# Fitting a nanobody to a helical face of mixed chemistry

How does a binder grip helices where greasy side chains sit right beside amides and acids? Covering leucine and tyrosine calls for hydrophobic contact, but burying asparagine or aspartate strips away water whose hydrogen bonds need replacing. That is the problem at this site on a crAss001_48 related protein from Tenacibaculum piscium.

Target sequence: MNELRTKLITEANELNEKIDKLATFMDTDAFYEIDPLQSMLLGIQLNSMLSYYKTLETRVELMDVR

Starting nanobody: QVQLQESGGGLVQPGGSLRLSCAASGRTSDIVFMSWFRQAPGKEREFVATAGRLPGGVFYADSVQGRFTVSRDNAKNTVYLQMNSLKPEDTAVYYCAILTYSASTGAKTYWGQGTQVTVSS

All structures here are modeled, and every effect on binding is an estimate that no experiment has checked. A script chooses the edits, applying them to the best design so far, the incumbent. Edited residues always belong to the nanobody, and numbering runs sequentially along each chain rather than following an antibody scheme.

## L99->V and A107->K

In CDR3, L99 rests against target L50, while A107 touches target L46 and hydrogen-bonds through its backbone to N47. The variant underperforms the starting design in silico.

K107 reaches target L46 and L50, but the backbone bond is gone and V99 finds no steady partner. Losing these, along with several contacts elsewhere, may outweigh what the lysine adds.

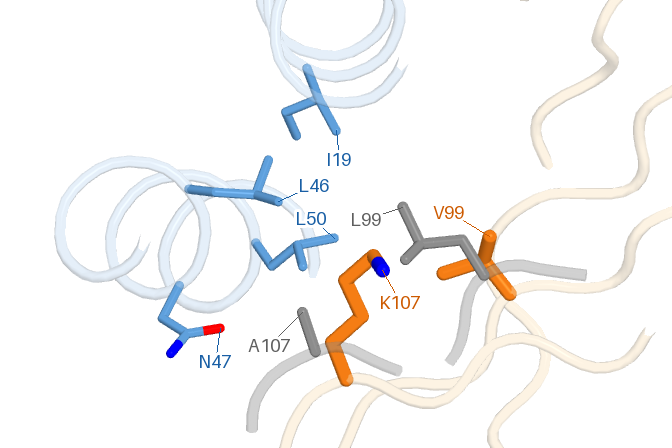
A107->K and L99->V near target L46, N47 and L50, with old side chains gray, new ones orange and target residues blue. The close-ups each come from a single predicted structure, whose polar contacts are dashed; the description keeps to bonds found in a majority of the models.

## V32->F, R53->K and L54->I

CDR1's V32 nestles against target L50, Y53 and K54. In CDR2, R53 forms salt bridges with target E57 and E61, and L54 touches E57 and V60. Predicted binding is far worse.

No reliable pose emerges. The much bulkier phenylalanine might crowd the helix, though any of the edits could contribute.

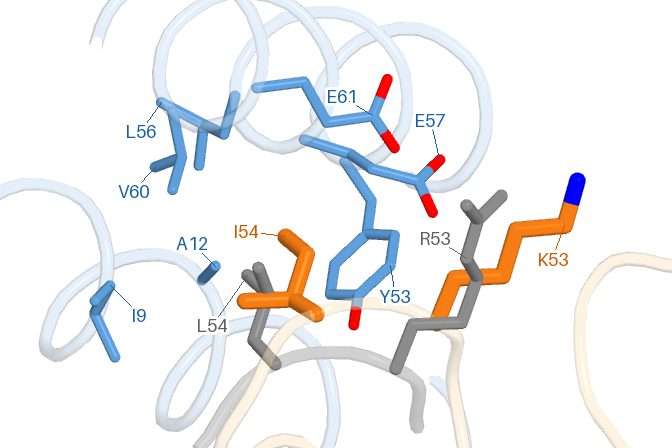
L54->I and R53->K near target E57, V60 and E61.

## T50->S and F59->N

Within CDR2, T50 touches target D20 and F59 covers target N13, N16 and E17. This variant performs about the same in silico, so the incumbent stays.

Both new residues hydrogen-bond to target D20, and N59 still touches E17. Polar bonding seems to compensate for the lost aromatic cover.

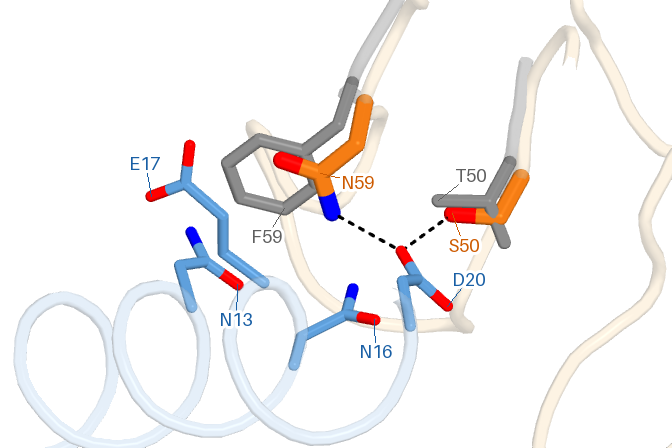
F59->N and T50->S near target N16, E17 and D20.

## V32->I and A103->G

V32 meets target L50, Y53 and K54, whereas CDR3's A103 has no lasting contact. The result is expected to be a much weaker binder.

I32 retains only target Y53, G103 remains unengaged, and nanobody G57 loses its backbone bond to target N16. Isoleucine may fit awkwardly, or glycine may loosen CDR3.

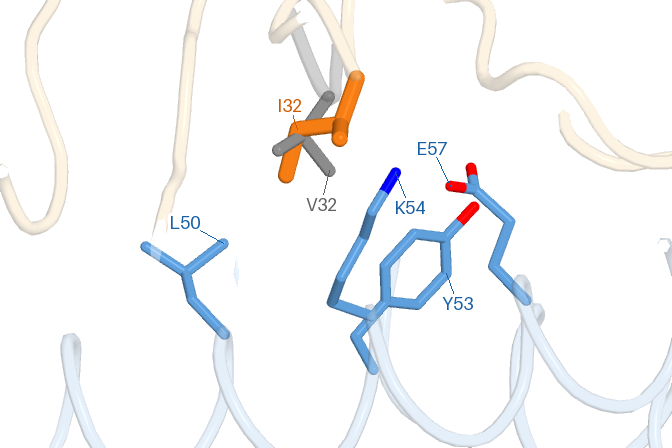
V32->I near target L50, Y53 and K54.

## F33->I, F59->L and Y101->N

CDR1's F33 contacts target N16, I19 and Y53, and F59 spans target N13, N16 and E17. CDR3's Y101 lies across target N47, L50 and S51. The variant underperforms by a wide margin in silico.

Its placement on the target is uncertain. Removing an aromatic ring from every CDR at once plausibly sacrifices too much contact surface.

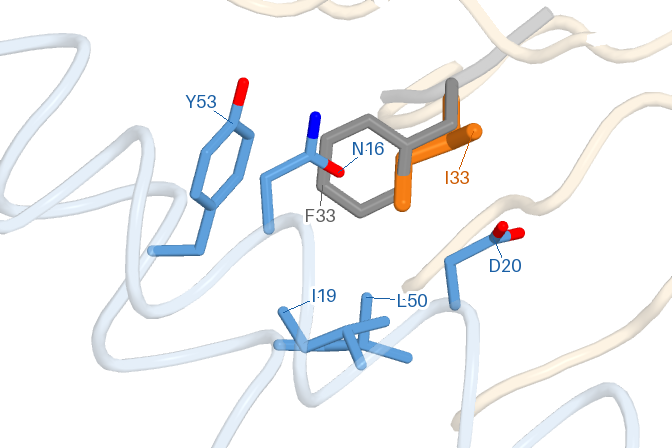
F33->I near target N16, I19 and Y53.

## P55->L and F59->Y

CDR2's P55 touches target I9 and makes a backbone hydrogen bond to N13, while F59 covers target N13, N16 and E17. Together the edits are predicted to make binding far worse.

The model offers no trustworthy complex. Proline may have held the loop in shape, or tyrosine's hydroxyl may lack room.

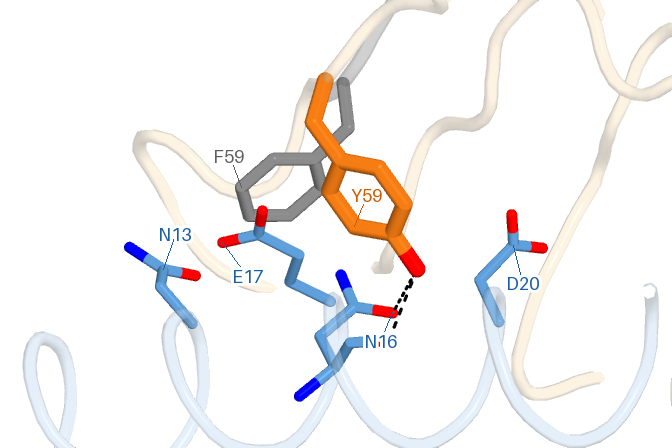
F59->Y near target N13, N16, E17 and D20.

## T50->D, G52->H and R53->H

T50 sits against target D20, G52 grazes target N16 and Y53, and R53 pairs with target E57 and E61. A much weaker binder is expected.

H52 hydrogen-bonds to target N16 and H53 to E61, but the salt bridges disappear and D50 lands near the like-charged target D20. Adding negative charge and removing positive charge probably suits this acidic surface poorly.

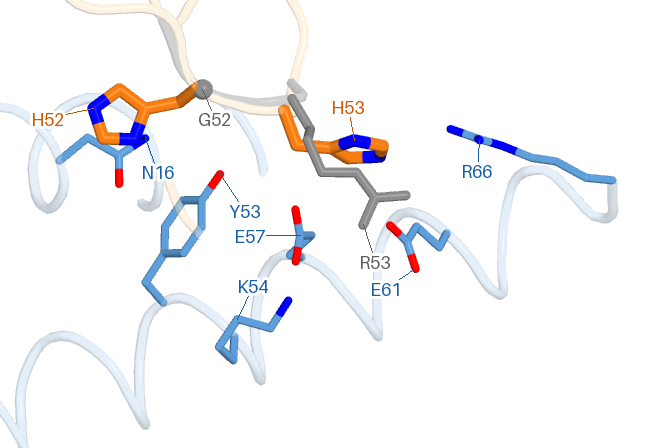
R53->H and G52->H near target N16, E57 and E61.

## L54->I, Y101->L and A107->P

L54 touches target E57 and V60, Y101 covers target N47, L50 and S51, and A107 meets L46 and bonds to N47. In silico, this combination underperforms badly.

No dependable pose is found. Proline has no backbone NH to donate and leucine is smaller than tyrosine, so CDR3's hold may suffer.

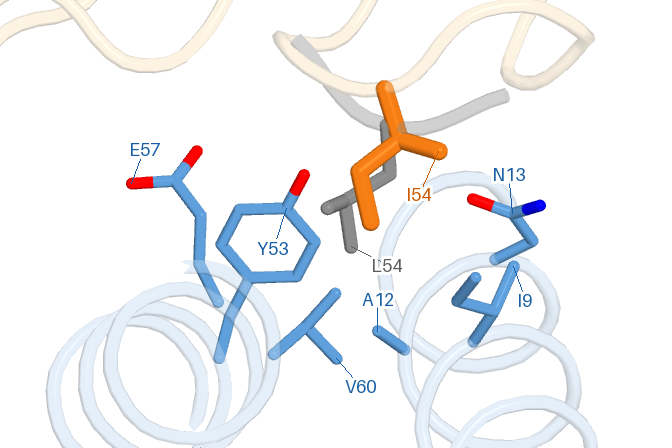
L54->I, overlaid on the incumbent's pose, near target E57 and V60.

## V32->L, F33->N and G56->V

V32 contacts target L50, Y53 and K54, F33 lies against target N16, I19 and Y53, and CDR2's G56 skims N13. The variant is predicted to bind better and becomes the incumbent.

N33 hydrogen-bonds to target N16 and D20, and nanobody T50 also gains a bond to D20. L32 keeps only target Y53, V56 still skims N13, and framework R45 loses its salt bridge to target D27. An amide may satisfy this polar patch better than a ring, though no edit is tested alone.

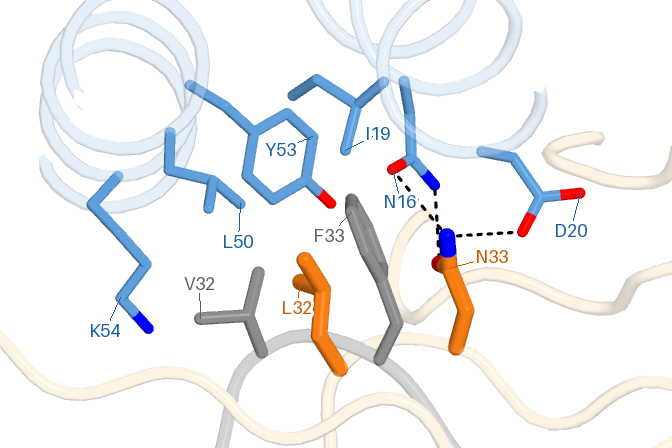
F33->N and V32->L near target N16, D20 and Y53.

## G57->P, L99->Y and A107->P

In the new incumbent, G57 brushes target N13, L99 touches target A23, and A107 lightly meets L46 and L50. Modeled binding is far worse.

The complex cannot be placed with confidence. Prolines restrict the backbone and could distort both CDR2 and CDR3.

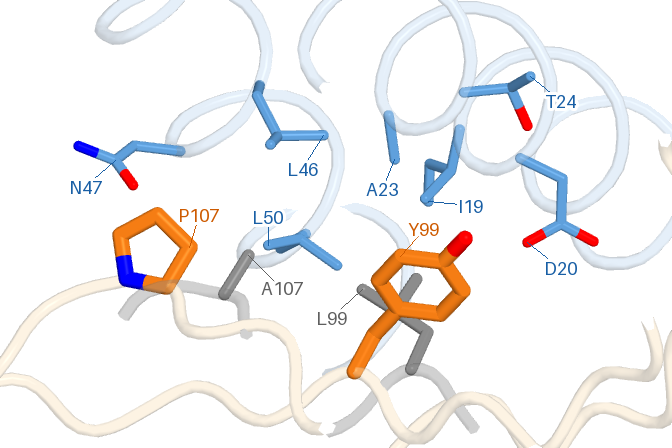
L99->Y and A107->P near target A23, L46 and L50.

## L32->V, R53->K and S104->D

L32 leans on target Y53, R53 pairs with target E57 and E61, and CDR3's S104 has no steady partner. This variant outperforms the incumbent in silico and replaces it.

The restored V32 touches target L50 as well as Y53, K53 keeps the salt bridges, and D104 stays unengaged. N33 loses its bond to target D20. Valine's fit may help, since both leucine and isoleucine missed target L50, but the credit remains shared.

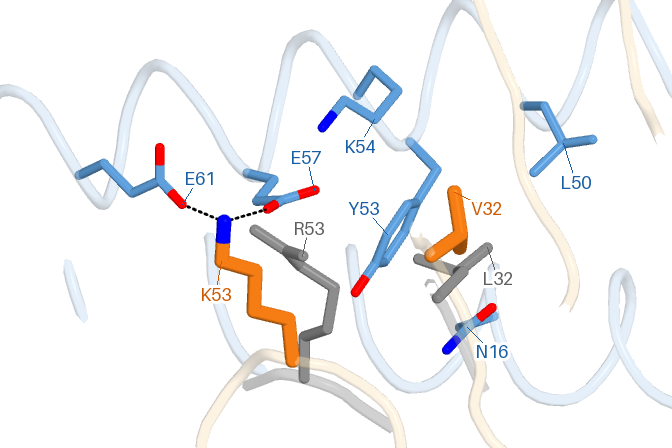
R53->K and L32->V near target L50, Y53, E57 and E61.

## N33->Q, L99->S and Y101->S

N33 hydrogen-bonds to target N16, L99 grazes target I19 and L50, and Y101 now covers target N47, L50, S51 and K54. The variant is expected to be a far weaker binder.

Its pose is unresolved. The small serines probably leave hydrophobic surface uncovered, and glutamine may overreach.

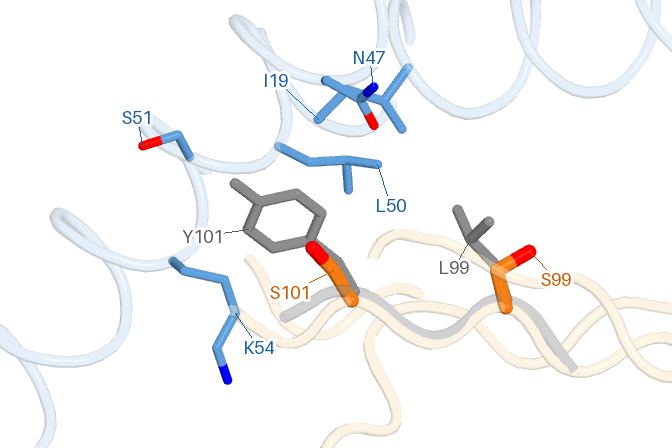
Y101->S and L99->S, overlaid on the incumbent's pose, near target I19, N47 and L50.

## N33->R, K53->R and V56->G

N33 bonds to target N16, K53 pairs with target E57 and E61, and V56 brushes N13. The prediction is for much worse binding.

R33 trades the N16 bond for a salt bridge to target D20, R53 keeps its glutamate partners, and G56 makes a backbone bond to target N13. These contacts do not explain the drop, though arginine's bulk at position 33 may disturb its neighbors: nanobody F59 loses contact with D20.

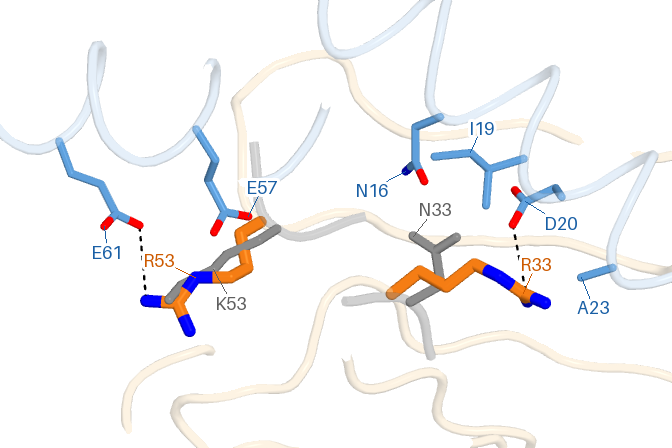
K53->R and N33->R near target N16, D20, E57 and E61.

## V56->G and G106->L

V56 only skims target N13, and CDR3's G106 only skims target N47. Expected to be a stronger binder, this variant takes over as the incumbent.

L106 settles against target N47, while G56 remains marginal and nanobody K53 loses its salt bridge to target E57. The added leucine surface is a plausible source of the gain, although the return to glycine could contribute.

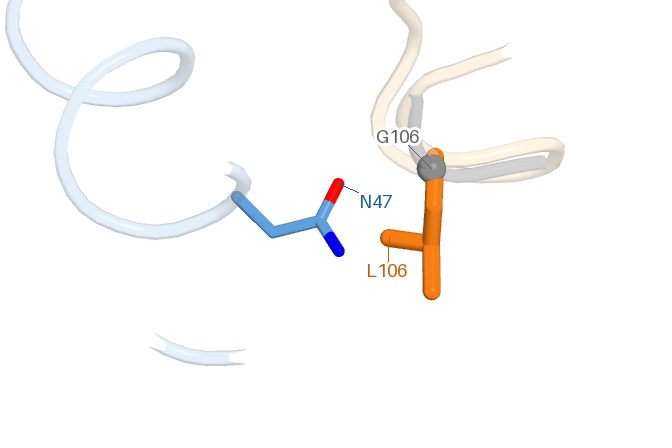
G106->L beside target N47.

## L54->F, L99->D and L106->G

L54 contacts target E57, L99 lightly touches target I19 and L50, and L106 rests on N47. The variant falls far below the incumbent in silico.

No convincing pose results. Aspartate would put a charge beside hydrophobic residues, and glycine gives up the leucine's contact; either could hurt, as could the larger ring at 54.

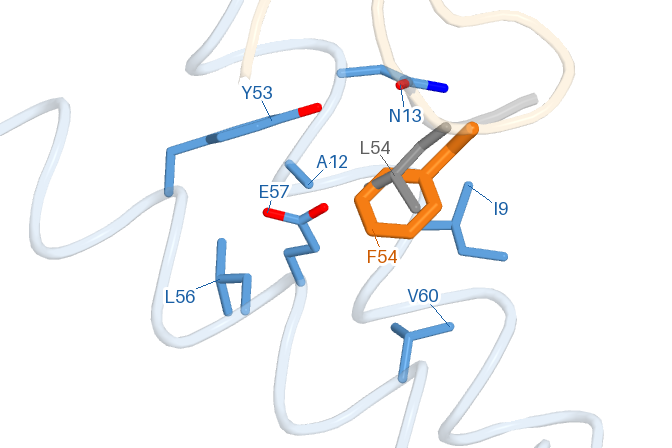
L54->F near target Y53, E57 and V60.

## G57->H and Y101->S

G57 grazes target N13, while Y101 stretches over target N47, L50, S51 and K54. This pair is predicted to bind far worse.

The model cannot settle on a binding mode. Serine is unlikely to replace tyrosine's broad coverage, and histidine may strain the CDR2 loop.

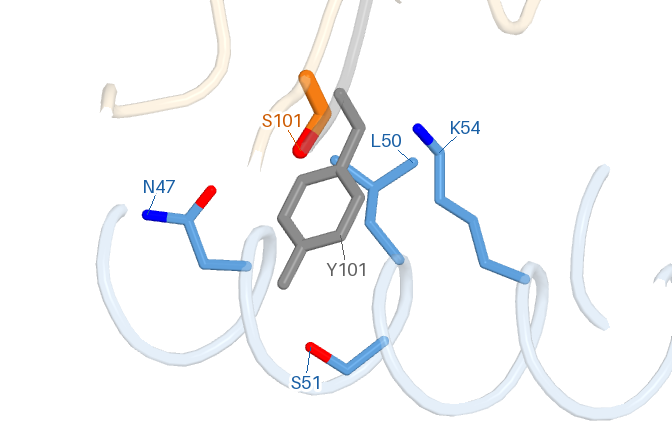
Y101->S near target N47, L50, S51 and K54.

## L54->Q, Y101->M and L106->F

L54 touches target E57, Y101 covers the target helix from N47 to K54, and L106 also meets N47. The variant underperforms severely in silico.

There is no reliable complex to inspect. Flexible methionine may be a poor substitute for a flat ring, but the other edits cloud that reading.

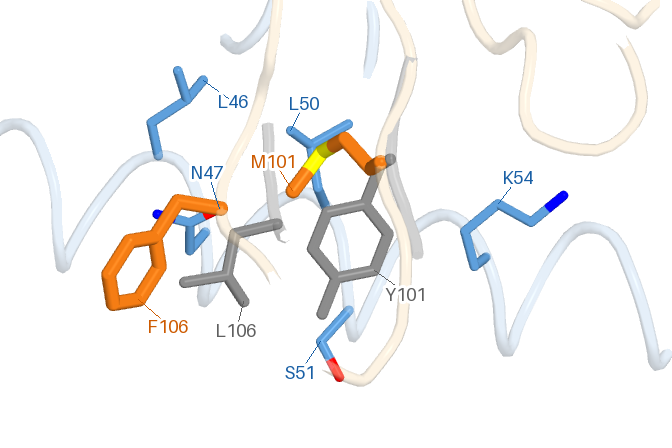
Y101->M and L106->F, overlaid on the incumbent's pose, near target N47, L50 and S51.

## T50->F and G57->S

T50 touches and hydrogen-bonds to target D20, and G57 brushes target N13. The variant is expected to be a weaker binder.

F50 spreads over target N16, E17 and D20, and S57 bonds to N16. However, position 50 no longer bonds to D20, and nanobody F59 loses N16 and D20. The new ring seems to displace an existing one while costing the aspartate a partner.

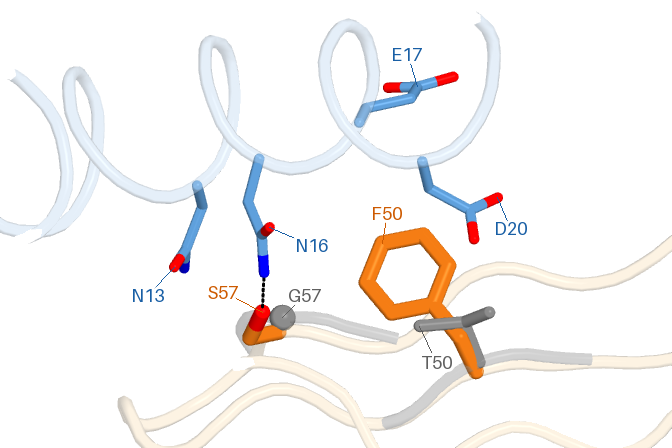
T50->F and G57->S near target N16, E17 and D20.

## G57->N, L99->F and Y101->R

G57 makes slight contact with target N13, as L99 does with target I19 and L50. Y101 lies along target N47, L50, S51 and K54. Predicted binding drops sharply.

The pose is again uncertain. Arginine might be repelled by target K54, and phenylalanine might crowd position 99.

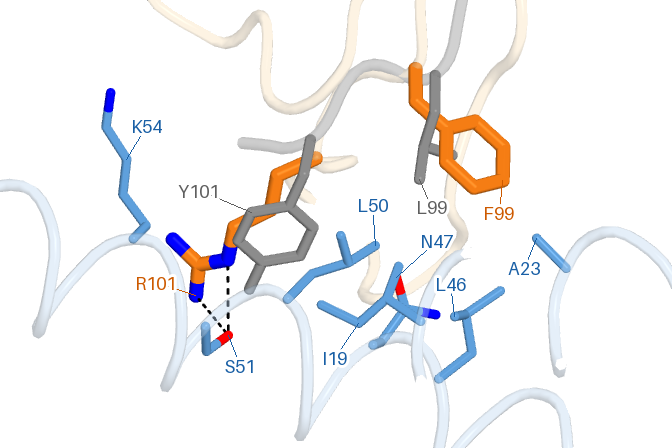
Y101->R and L99->F near target I19, L50 and K54.

## What this target wants

The overall best is the variant made by V56->G and G106->L. Its net edits from the start are F33->N, R53->K, S104->D and G106->L. It has a confidently modeled interface and is predicted to bind far better than the starting nanobody.

Final sequence: QVQLQESGGGLVQPGGSLRLSCAASGRTSDIVNMSWFRQAPGKEREFVATAGKLPGGVFYADSVQGRFTVSRDNAKNTVYLQMNSLKPEDTAVYYCAILTYSADTLAKTYWGQGTQVTVSS

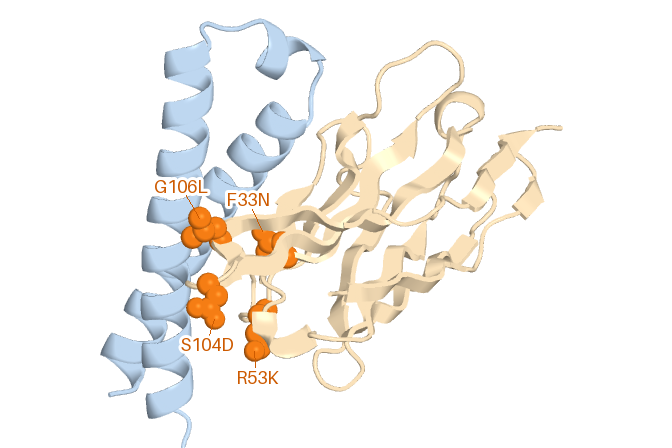
The final complex, with the target pale blue, the nanobody pale orange and side chains that differ from the start as orange spheres.

On the polar patch around target N16 and D20, the predictions favor compact hydrogen-bonding residues: nanobody N33 and T50, with F59 lying alongside. Serine at 50 with asparagine at 59 was a comparable alternative in the starting design. Near target E57 and E61, they favor a positive charge at nanobody position 53, flanked by L54 and P55.

Around target N47, L50 and Y53, the models prefer well-fitted hydrophobic and aromatic surface: V32, Y101 and L106, with A107 supplying a backbone bond to N47. Framework F37, F47 and W111 add contacts with target T24, D20 and D27, respectively.

The predictions discourage an acid or a ring facing target D20 from position 50, longer polar side chains at 33, and proline at 107. Every variant that replaces nanobody L54, G57, L99 or Y101 also underperforms in silico. Those edits always come with others, so keeping these residues is a sensible default rather than a demonstrated requirement.